Reading the interface between a minibinder and a lipoyl-binding domain

The target is a lipoyl-binding domain-containing protein from Diacronema lutheri: MRRVLARRWLGPSRPGHAARAFASFTVDTPYISESVPLADGVLGVIEELRVAPGDLVKEGTVVAVVDTHKAALEVRSPAAGKVVRILVNVGDEIQERKPVMEVDGP

The starting binder is a helical miniprotein of 85 residues: QSRLRQAIAHMKTIRKEVRRRLAEVGMPEPVADEAISDLMDELQLAFLRTPLTGEAMARFLDGEAEILLEEIIREWREEERRKAQ

Predicted starting complex, target first:
Amino acid sequence: MRRVLARRWLGPSRPGHAARAFASFTVDTPYISESVPLADGVLGVIEELRVAPGDLVKEGTVVAVVDTHKAALEVRSPAAGKVVRILVNVGDEIQERKPVMEVDGP
Amino acid sequence: QSRLRQAIAHMKTIRKEVRRRLAEVGMPEPVADEAISDLMDELQLAFLRTPLTGEAMARFLDGEAEILLEEIIREWREEERRKAQ
């Protein structure tokens, strides 16, 4: 099946990205802090999920909260879209830069 | 409940108590914020170095937190005395 045009002169795809028209994306846990360089990244626990499959989100909508050793971190959608599925449960352990949900972009 | 989940839940309690105690000694909130952040980072490192679980882990983290908190308060009070001279 042919994909929607991907520009071949944009260079190789970035690690972790598919060569497509951004029809869908994941919302990932953030990188915690430059002020605390932990070798294994930040370990945290999903405290709250604020959206469900089918919900609409906008850029900056808080979709989850992660408890860490020193702060509760808000996980925010990077763009508008519709939540396709949740990839984690409340109580799950998670590190930085890990997907918590899939969103279907506009 | 995993070791990490238990530790984070307990550290949340410690963080709240440390903030209360720093406020009691009159530490300004911006200074307290930085001290708390540093203290919690040290607790995370202590947690990663110990194999303890459950109640023993909670008591260990309480002890480590108290040592760090007493040092923070002592240093702050000494600095306040220096300013008064």

The site spans strands and loops of the target. Along the binder's first helix, Leu4 rests on target Glu93, Ile8 lies against target Gly44, Asp67 and Thr68, and Lys12 pairs with the acidic target residues Glu47 and Asp67. The second helix faces the target loop carrying His69 and Lys70 and reaches target Val36. All structures and binding effects described here come from computation, not experiment. Each mutant is compared with the parent sequence, meaning the best design up to that point.

Does Leu4→Arg together with Met11→Tyr favour binding or disfavour it? The pair is predicted to favour it, and both changes enter the parent sequence. Where leucine only leaned on target Glu93, Arg4 forms salt bridges with target Asp40 and Glu93 and touches Ala39 and Val42. Tyr11 lies against target His69, as methionine did. Elsewhere, binder Gln44 gains a hydrogen bond to the backbone of target Pro37. Placing a positive charge between acidic side chains is a plausible source of the gain, though the tyrosine may contribute too.

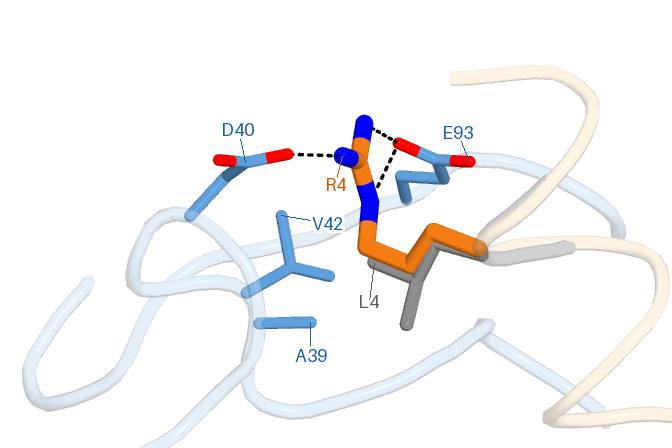
Leu4→Arg beside target Ala39, Asp40, Val42 and Glu93, with the old side chain in gray, the new one in orange and target residues in blue. Each close-up shows one of several predicted models, with close polar atoms joined by dashes; the description keeps to bonds found in a majority of the models.

What impact do Arg4→Met and Asp41→Lys have on binding strength? Predicted strength falls sharply, and the binder cannot be placed reliably on the target. In the parent sequence, Arg4 pairs with target Asp40 and Glu93, while Asp41 hydrogen-bonds to target His69 and pairs with Lys70. Methionine has no charge to offer, and the new lysine would face a like charge, so either change could be responsible.

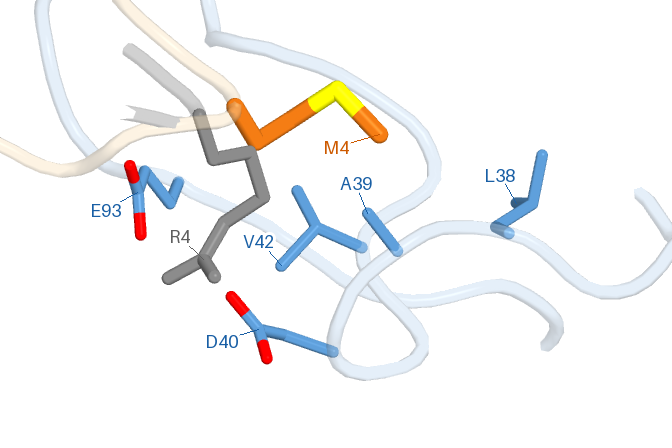
Arg4→Met with target Leu38, Ala39, Asp40, Val42 and Glu93.

What consequence do Arg5→Phe and Gln44→Thr have for binding? Modelled binding becomes much weaker. Binder Arg5 and Gln44 hydrogen-bond to the target backbone at Gly91 and Pro37, respectively. Their replacements only make packing contacts, Phe5 with target Val45 and Glu93, and Thr44 with target Val36 and His69. Binder Arg4 also loses its salt bridge to target Glu93. The new packing apparently cannot repay the lost polar bonds.

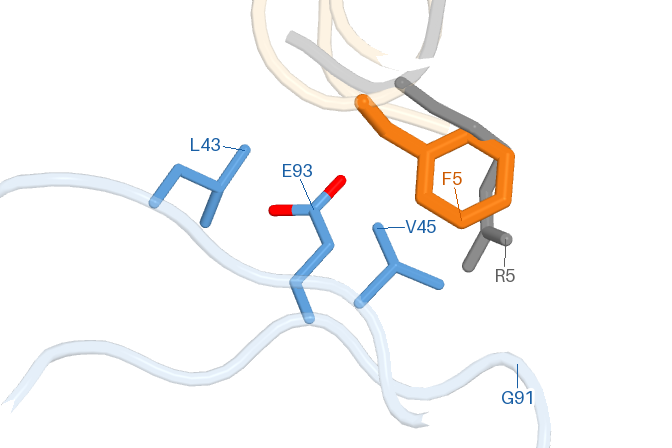
Arg5→Phe with target Leu43, Val45, Gly91 and Glu93.

Do Ile8→Val and Phe47→His help binding or hinder it? They are predicted to hinder it severely, and no dependable bound structure emerges. Binder Ile8 fits against target Gly44, Val45 and Asp67, whereas binder Phe47 only grazes target Ala39. The shorter valine may leave a gap and histidine may disturb the binder's own packing, but the effects cannot be separated.

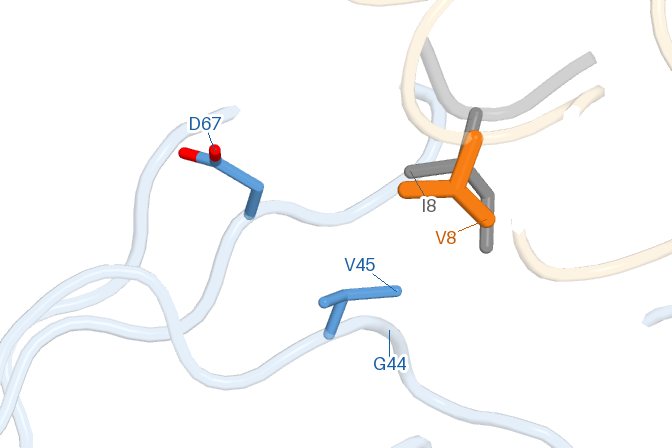
Ile8→Val with target Gly44, Val45 and Asp67.

How does Asp41→Tyr alone affect binding strength? Computed strength drops steeply, leaving the binder's position uncertain. The aspartate offers a compact, negatively charged group to target His69 and Lys70. Tyrosine is bulky and neutral, so it cannot keep the salt bridge and may crowd the loop. As the only change, it shows that this position matters in its own right.

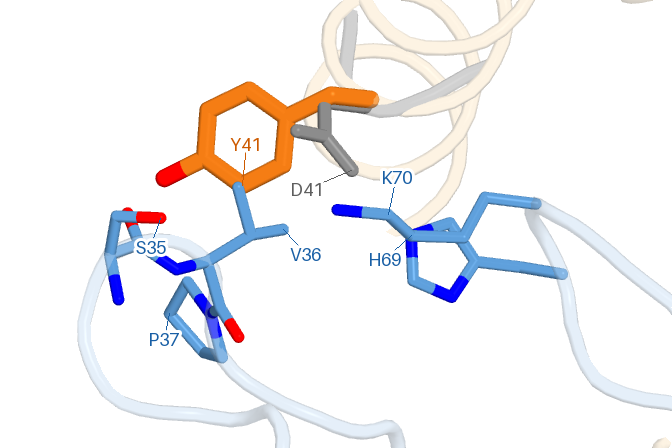
Asp41→Tyr with target Ser35, Val36, Pro37, His69 and Lys70.

What does Met40→Glu do to binding? Binding is expected to become far weaker, with no convincing arrangement of the complex. Binder Met40 lays a flexible, nonpolar chain against target His69 and Lys70. An acid near that lysine might look attractive, but partly burying a charge is costly, particularly beside binder Asp41. The position probably calls for nonpolar packing.

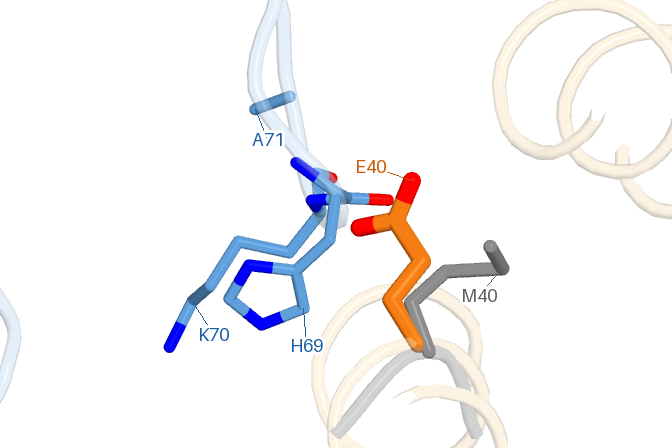
Met40→Glu with target His69, Lys70 and Ala71.

Is Phe47→Leu favourable or unfavourable for binding? It is unfavourable in the prediction. The phenylalanine only brushes target Ala39, and leucine makes no lasting contact. Binder Arg4 and Leu48 both come away from target Ala39, while binder Gln44 and Leu45 gain contacts with target Leu38 and Val36, respectively. Direct contacts explain little here, though the ring may help to position its neighbours.

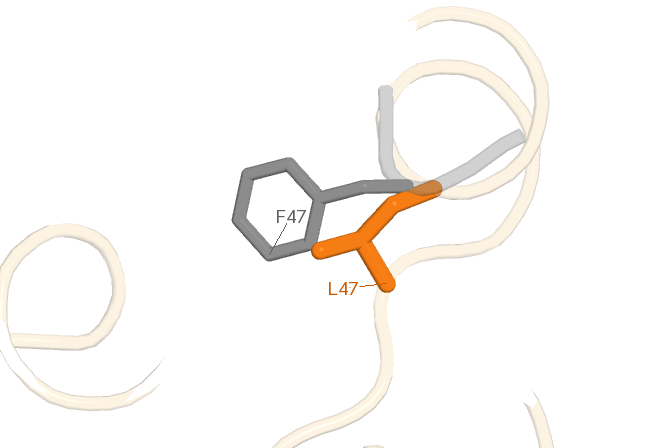
Phe47→Leu, with no target residue near enough to be drawn.

What impact do Arg5→Lys and Gln44→Tyr have on binding strength? Predicted strength increases, and both changes join the parent sequence. Lys5 preserves arginine's hydrogen bond to the backbone of target Gly91 and its contact with Glu93. Tyr44 keeps glutamine's contact with target His69, adds Val36 and Leu38, and bonds to the target backbone at Ala39 instead of Pro37. Binder Asp41 also gains a hydrogen bond to target Ser35. A ring with a polar tip seems well suited to this mix of nonpolar side chains and exposed backbone, although tyrosine is not tested without the lysine.

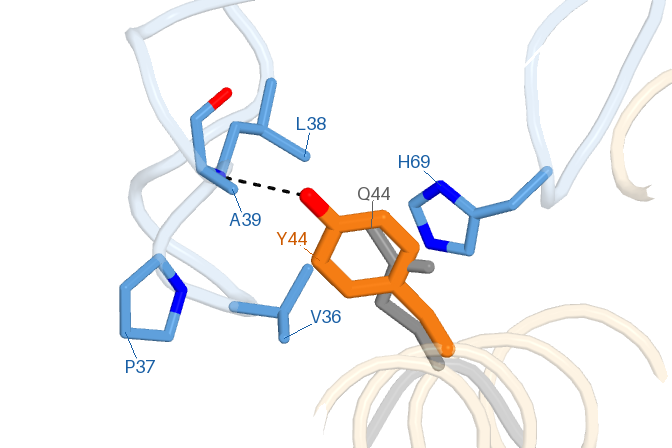
Gln44→Tyr with target Val36, Pro37, Leu38, Ala39 and His69.

What follows for binding from Ser37→Asp and Asp41→Leu? Modelled binding becomes much weaker, and the binder has no clear placement. In the parent sequence, Ser37 hydrogen-bonds to target Lys70, and Asp41 makes polar bonds with target Ser35, His69 and Lys70. Leucine can form none of these, and supplying an acid one helical turn away evidently does not rescue the mutant.

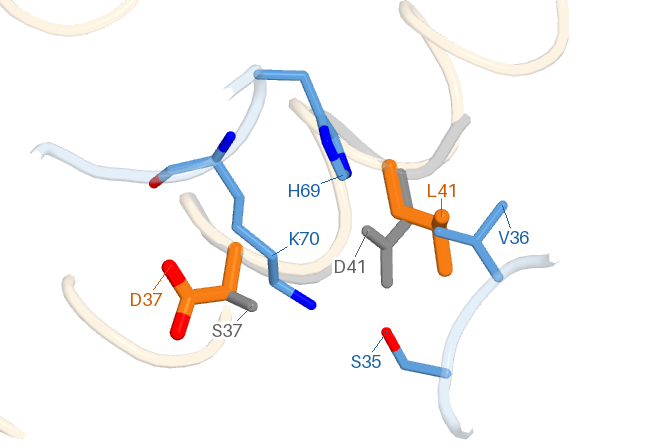
Ser37→Asp and Asp41→Leu with target Ser35, Val36, His69 and Lys70.

Do Tyr11→Trp and Ser37→Gly favour binding or disfavour it? They strongly disfavour it in the model. Trp11 still rests on target His69, but Gly37 loses serine's hydrogen bond to target Lys70 and scarcely reaches it. Glycine also tends to destabilise helices. These are plausible causes, though a cost from the larger ring cannot be excluded.

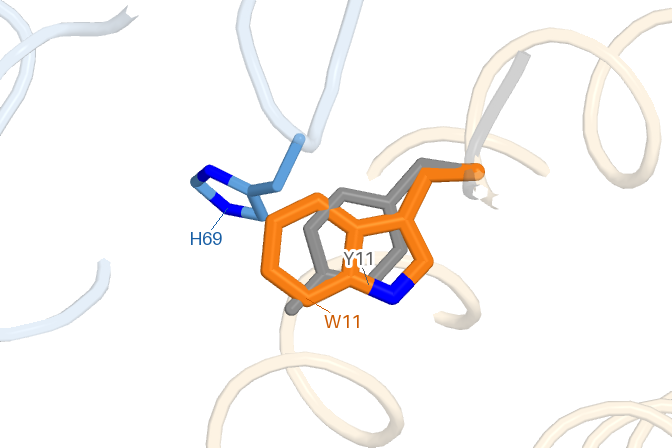
Tyr11→Trp with target His69.

How does binding strength respond to Lys5→Trp and Tyr44→Met? It is predicted to decrease greatly. Trp5 retains the bond to the backbone of target Gly91, touches Val45 and uses its own backbone to bond with target Glu93. Met44 holds only target His69, giving up tyrosine's contacts with Val36 and Leu38 and its bond to Ala39. The visible losses centre on binder position 44, but that does not clear the tryptophan.

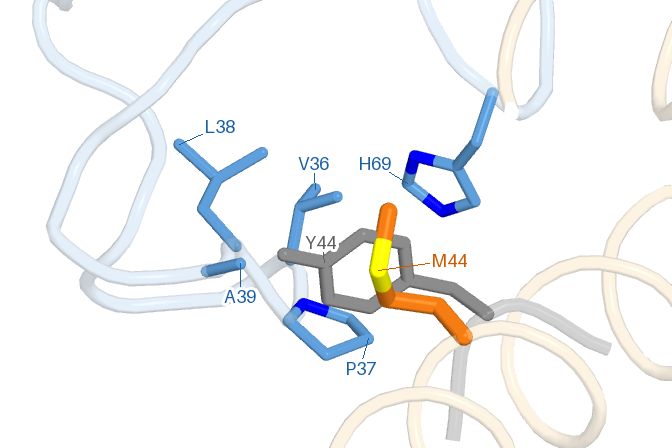
Tyr44→Met with target Val36, Pro37, Leu38, Ala39 and His69.

What consequence do Arg4→Trp and Leu45→Ile have for binding? Computed binding becomes far weaker. Arginine's salt bridges to target Asp40 and Glu93 disappear, and Trp4 merely skims Glu93. Ile45, branched closer to the backbone than leucine, keeps only a trace of the contact with target Val36. Lost charge pairing and looser packing may both play a part.

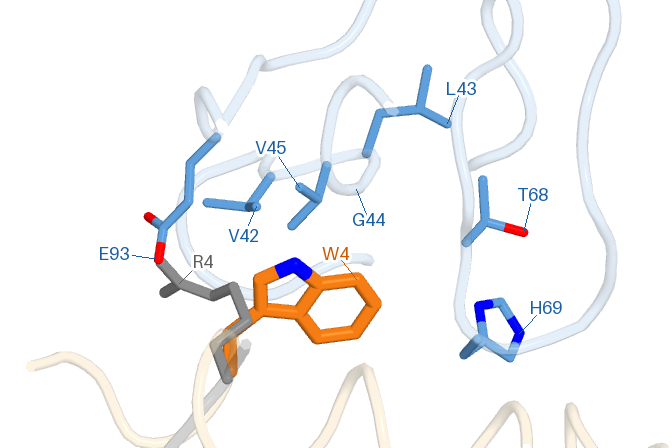
Arg4→Trp with nearby target residues, including Val42, Gly44, Val45 and Glu93.

Do Ser37→Arg and Tyr44→Lys work for binding or against it? They are predicted to work heavily against it, and no trustworthy complex forms in the model. Arginine would put a positive charge where serine bonds to target Lys70. Lysine would put another where the tyrosine ring covers target Val36, Leu38 and His69. Repulsion and poorer nonpolar contact are both reasonable suspects.

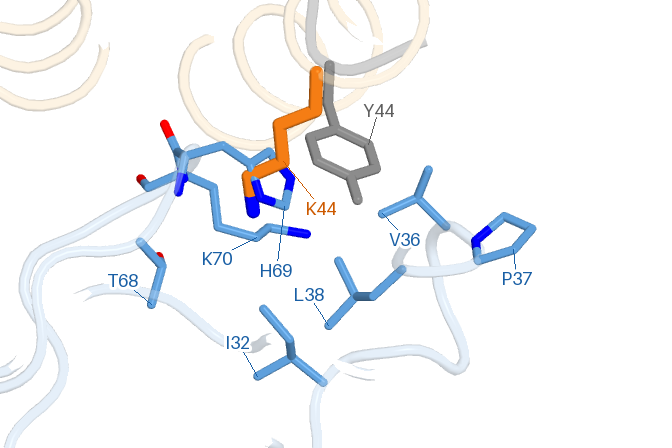
Tyr44→Lys with nearby target residues, including Val36, Pro37, Leu38 and His69.

What is the effect of Ile8→His and Tyr11→Lys on binding strength? Expected strength falls a long way, and the binding geometry is unresolved. Binder Ile8 sits against target Val45, Asp67 and Thr68 in the parent sequence, with Tyr11 on target His69. Both replacements are more polar and probably harder to shield from water at the interface.

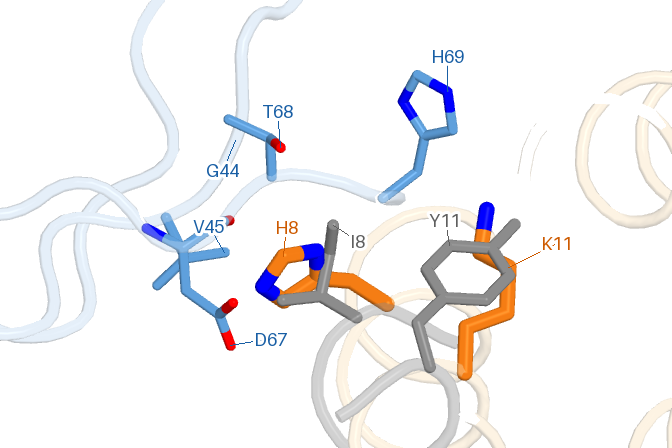
Ile8→His and Tyr11→Lys with target Gly44, Val45, Asp67, Thr68 and His69.

What happens to binding with Tyr11→Lys and Arg15→Val? It becomes much weaker in the prediction, again without a reliable placement. Binder Arg15 hydrogen-bonds to the backbone of target Thr68 and His69 and lies along Lys70 and Ala71. Valine has neither that reach nor side-chain donors. The ring against target His69 is removed as well, so the loss cannot be assigned to either change.

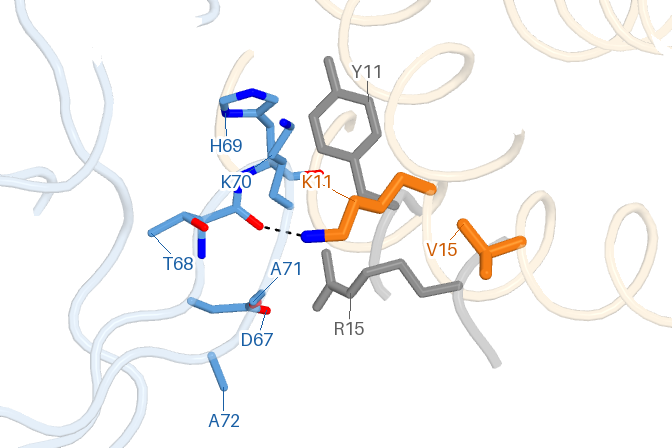
Tyr11→Lys and Arg15→Val with the target stretch from Asp67 to Ala72.

Do Arg4→Val and Met40→Glu help binding or hinder it? They hinder predicted binding greatly, and the binder shifts on the target. Val4 touches target Glu93 but cannot form arginine's salt bridges. Glu40 keeps methionine's contact with target Lys70 while losing His69, and binder Lys5 loses its bond to target Gly91. Since Met40→Glu is damaging alone in an earlier parent sequence, valine's share is unclear.

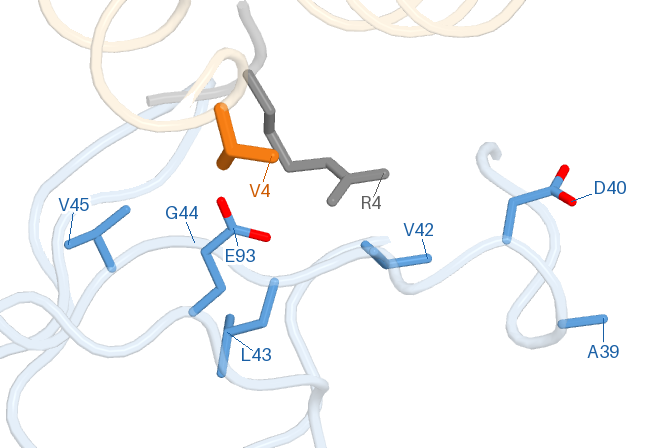
Arg4→Val with nearby target residues, including Ala39, Asp40, Val42 and Glu93.

What impact does Ile67→Pro in the binder have on binding strength? Predicted strength increases, and the proline passes into the parent sequence. The position lies in the fourth helix, and neither residue makes sustained contact with the target. Elsewhere, binder Lys5, Asp41 and Leu45 gain packing against target Val45, Lys70 and Pro37, respectively, while binder Lys12 loses its salt bridge to target Asp67 and binder Asp41 its bond to target Ser35. Proline may adjust the fold, but the contacts do not explain the gain.

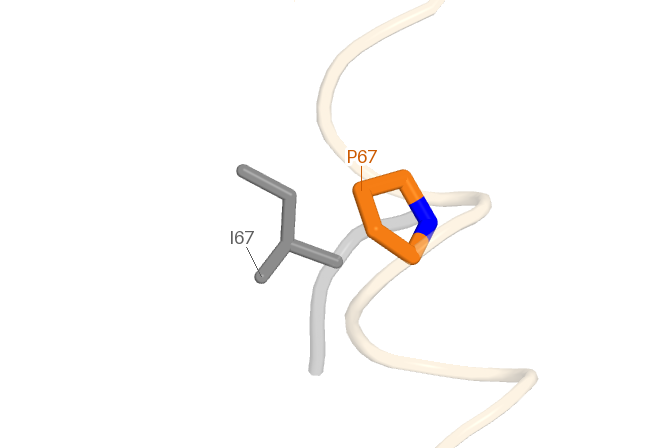
Ile67→Pro, with no target residue near enough to be drawn.

What consequence do Ser37→Lys and Tyr44→Met have for binding? Modelled binding becomes far weaker. Lys37 loses serine's hydrogen bond and hardly meets the like-charged target Lys70. Met44 reaches target Val36 and His69 but lacks tyrosine's contact with Leu38 and its bond to the Ala39 backbone. Each change removes a polar anchor, so both may contribute.

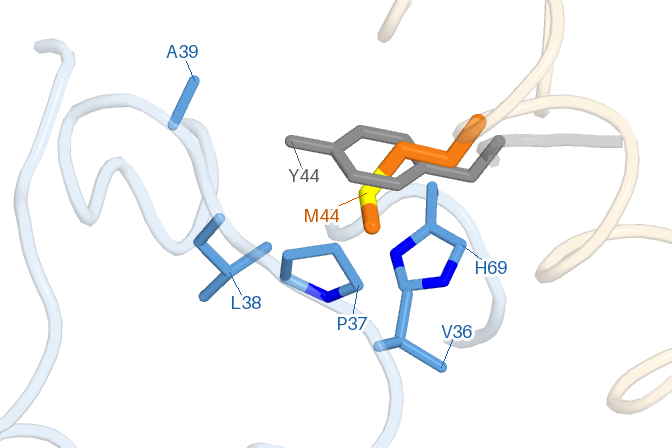
Tyr44→Met beside target Val36, Pro37, Leu38, Ala39 and His69.

The best design carries Leu4→Arg, Arg5→Lys, Met11→Tyr, Gln44→Tyr and Ile67→Pro. It is predicted to bind far better than the starting binder, and its interface is modelled with confidence.

Its sequence is: QSRRKQAIAHYKTIRKEVRRRLAEVGMPEPVADEAISDLMDELYLAFLRTPLTGEAMARFLDGEAEPLLEEIIREWREEERRKAQ

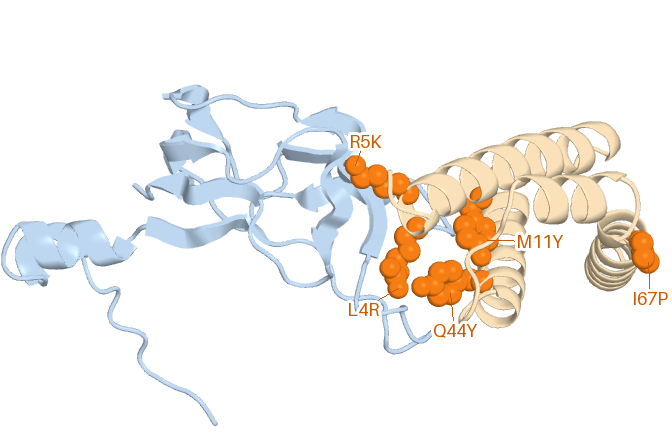
The whole final complex, with the target in pale blue, the binder in pale orange and side chains that differ from the start as orange spheres.

The predictions favour a binder that surrounds target His69 and Lys70. That means a small hydrogen-bonding serine at binder position 37, a nonpolar methionine at 40, an aspartate at 41, a tyrosine at 11 and an arginine at 15 long enough to reach the loop's backbone. The evidence is most direct for Met40 and Asp41, since the others change only in pairs.

On either side of that loop, the favoured design sets Tyr44 against target Val36 and Leu38 with a bond to the Ala39 backbone, and Ile8 against target Val45. Positive side chains at binder positions 4 and 5 face the region around target Asp40, Gly91 and Glu93. Binder Phe47 and Pro67 are also preferred, despite having little or no direct contact. The predictions argue against placing positive charges opposite target Lys70, putting charged or more polar groups at binder positions 8, 11 and 40, and trading salt bridges or backbone hydrogen bonds for nonpolar bulk alone.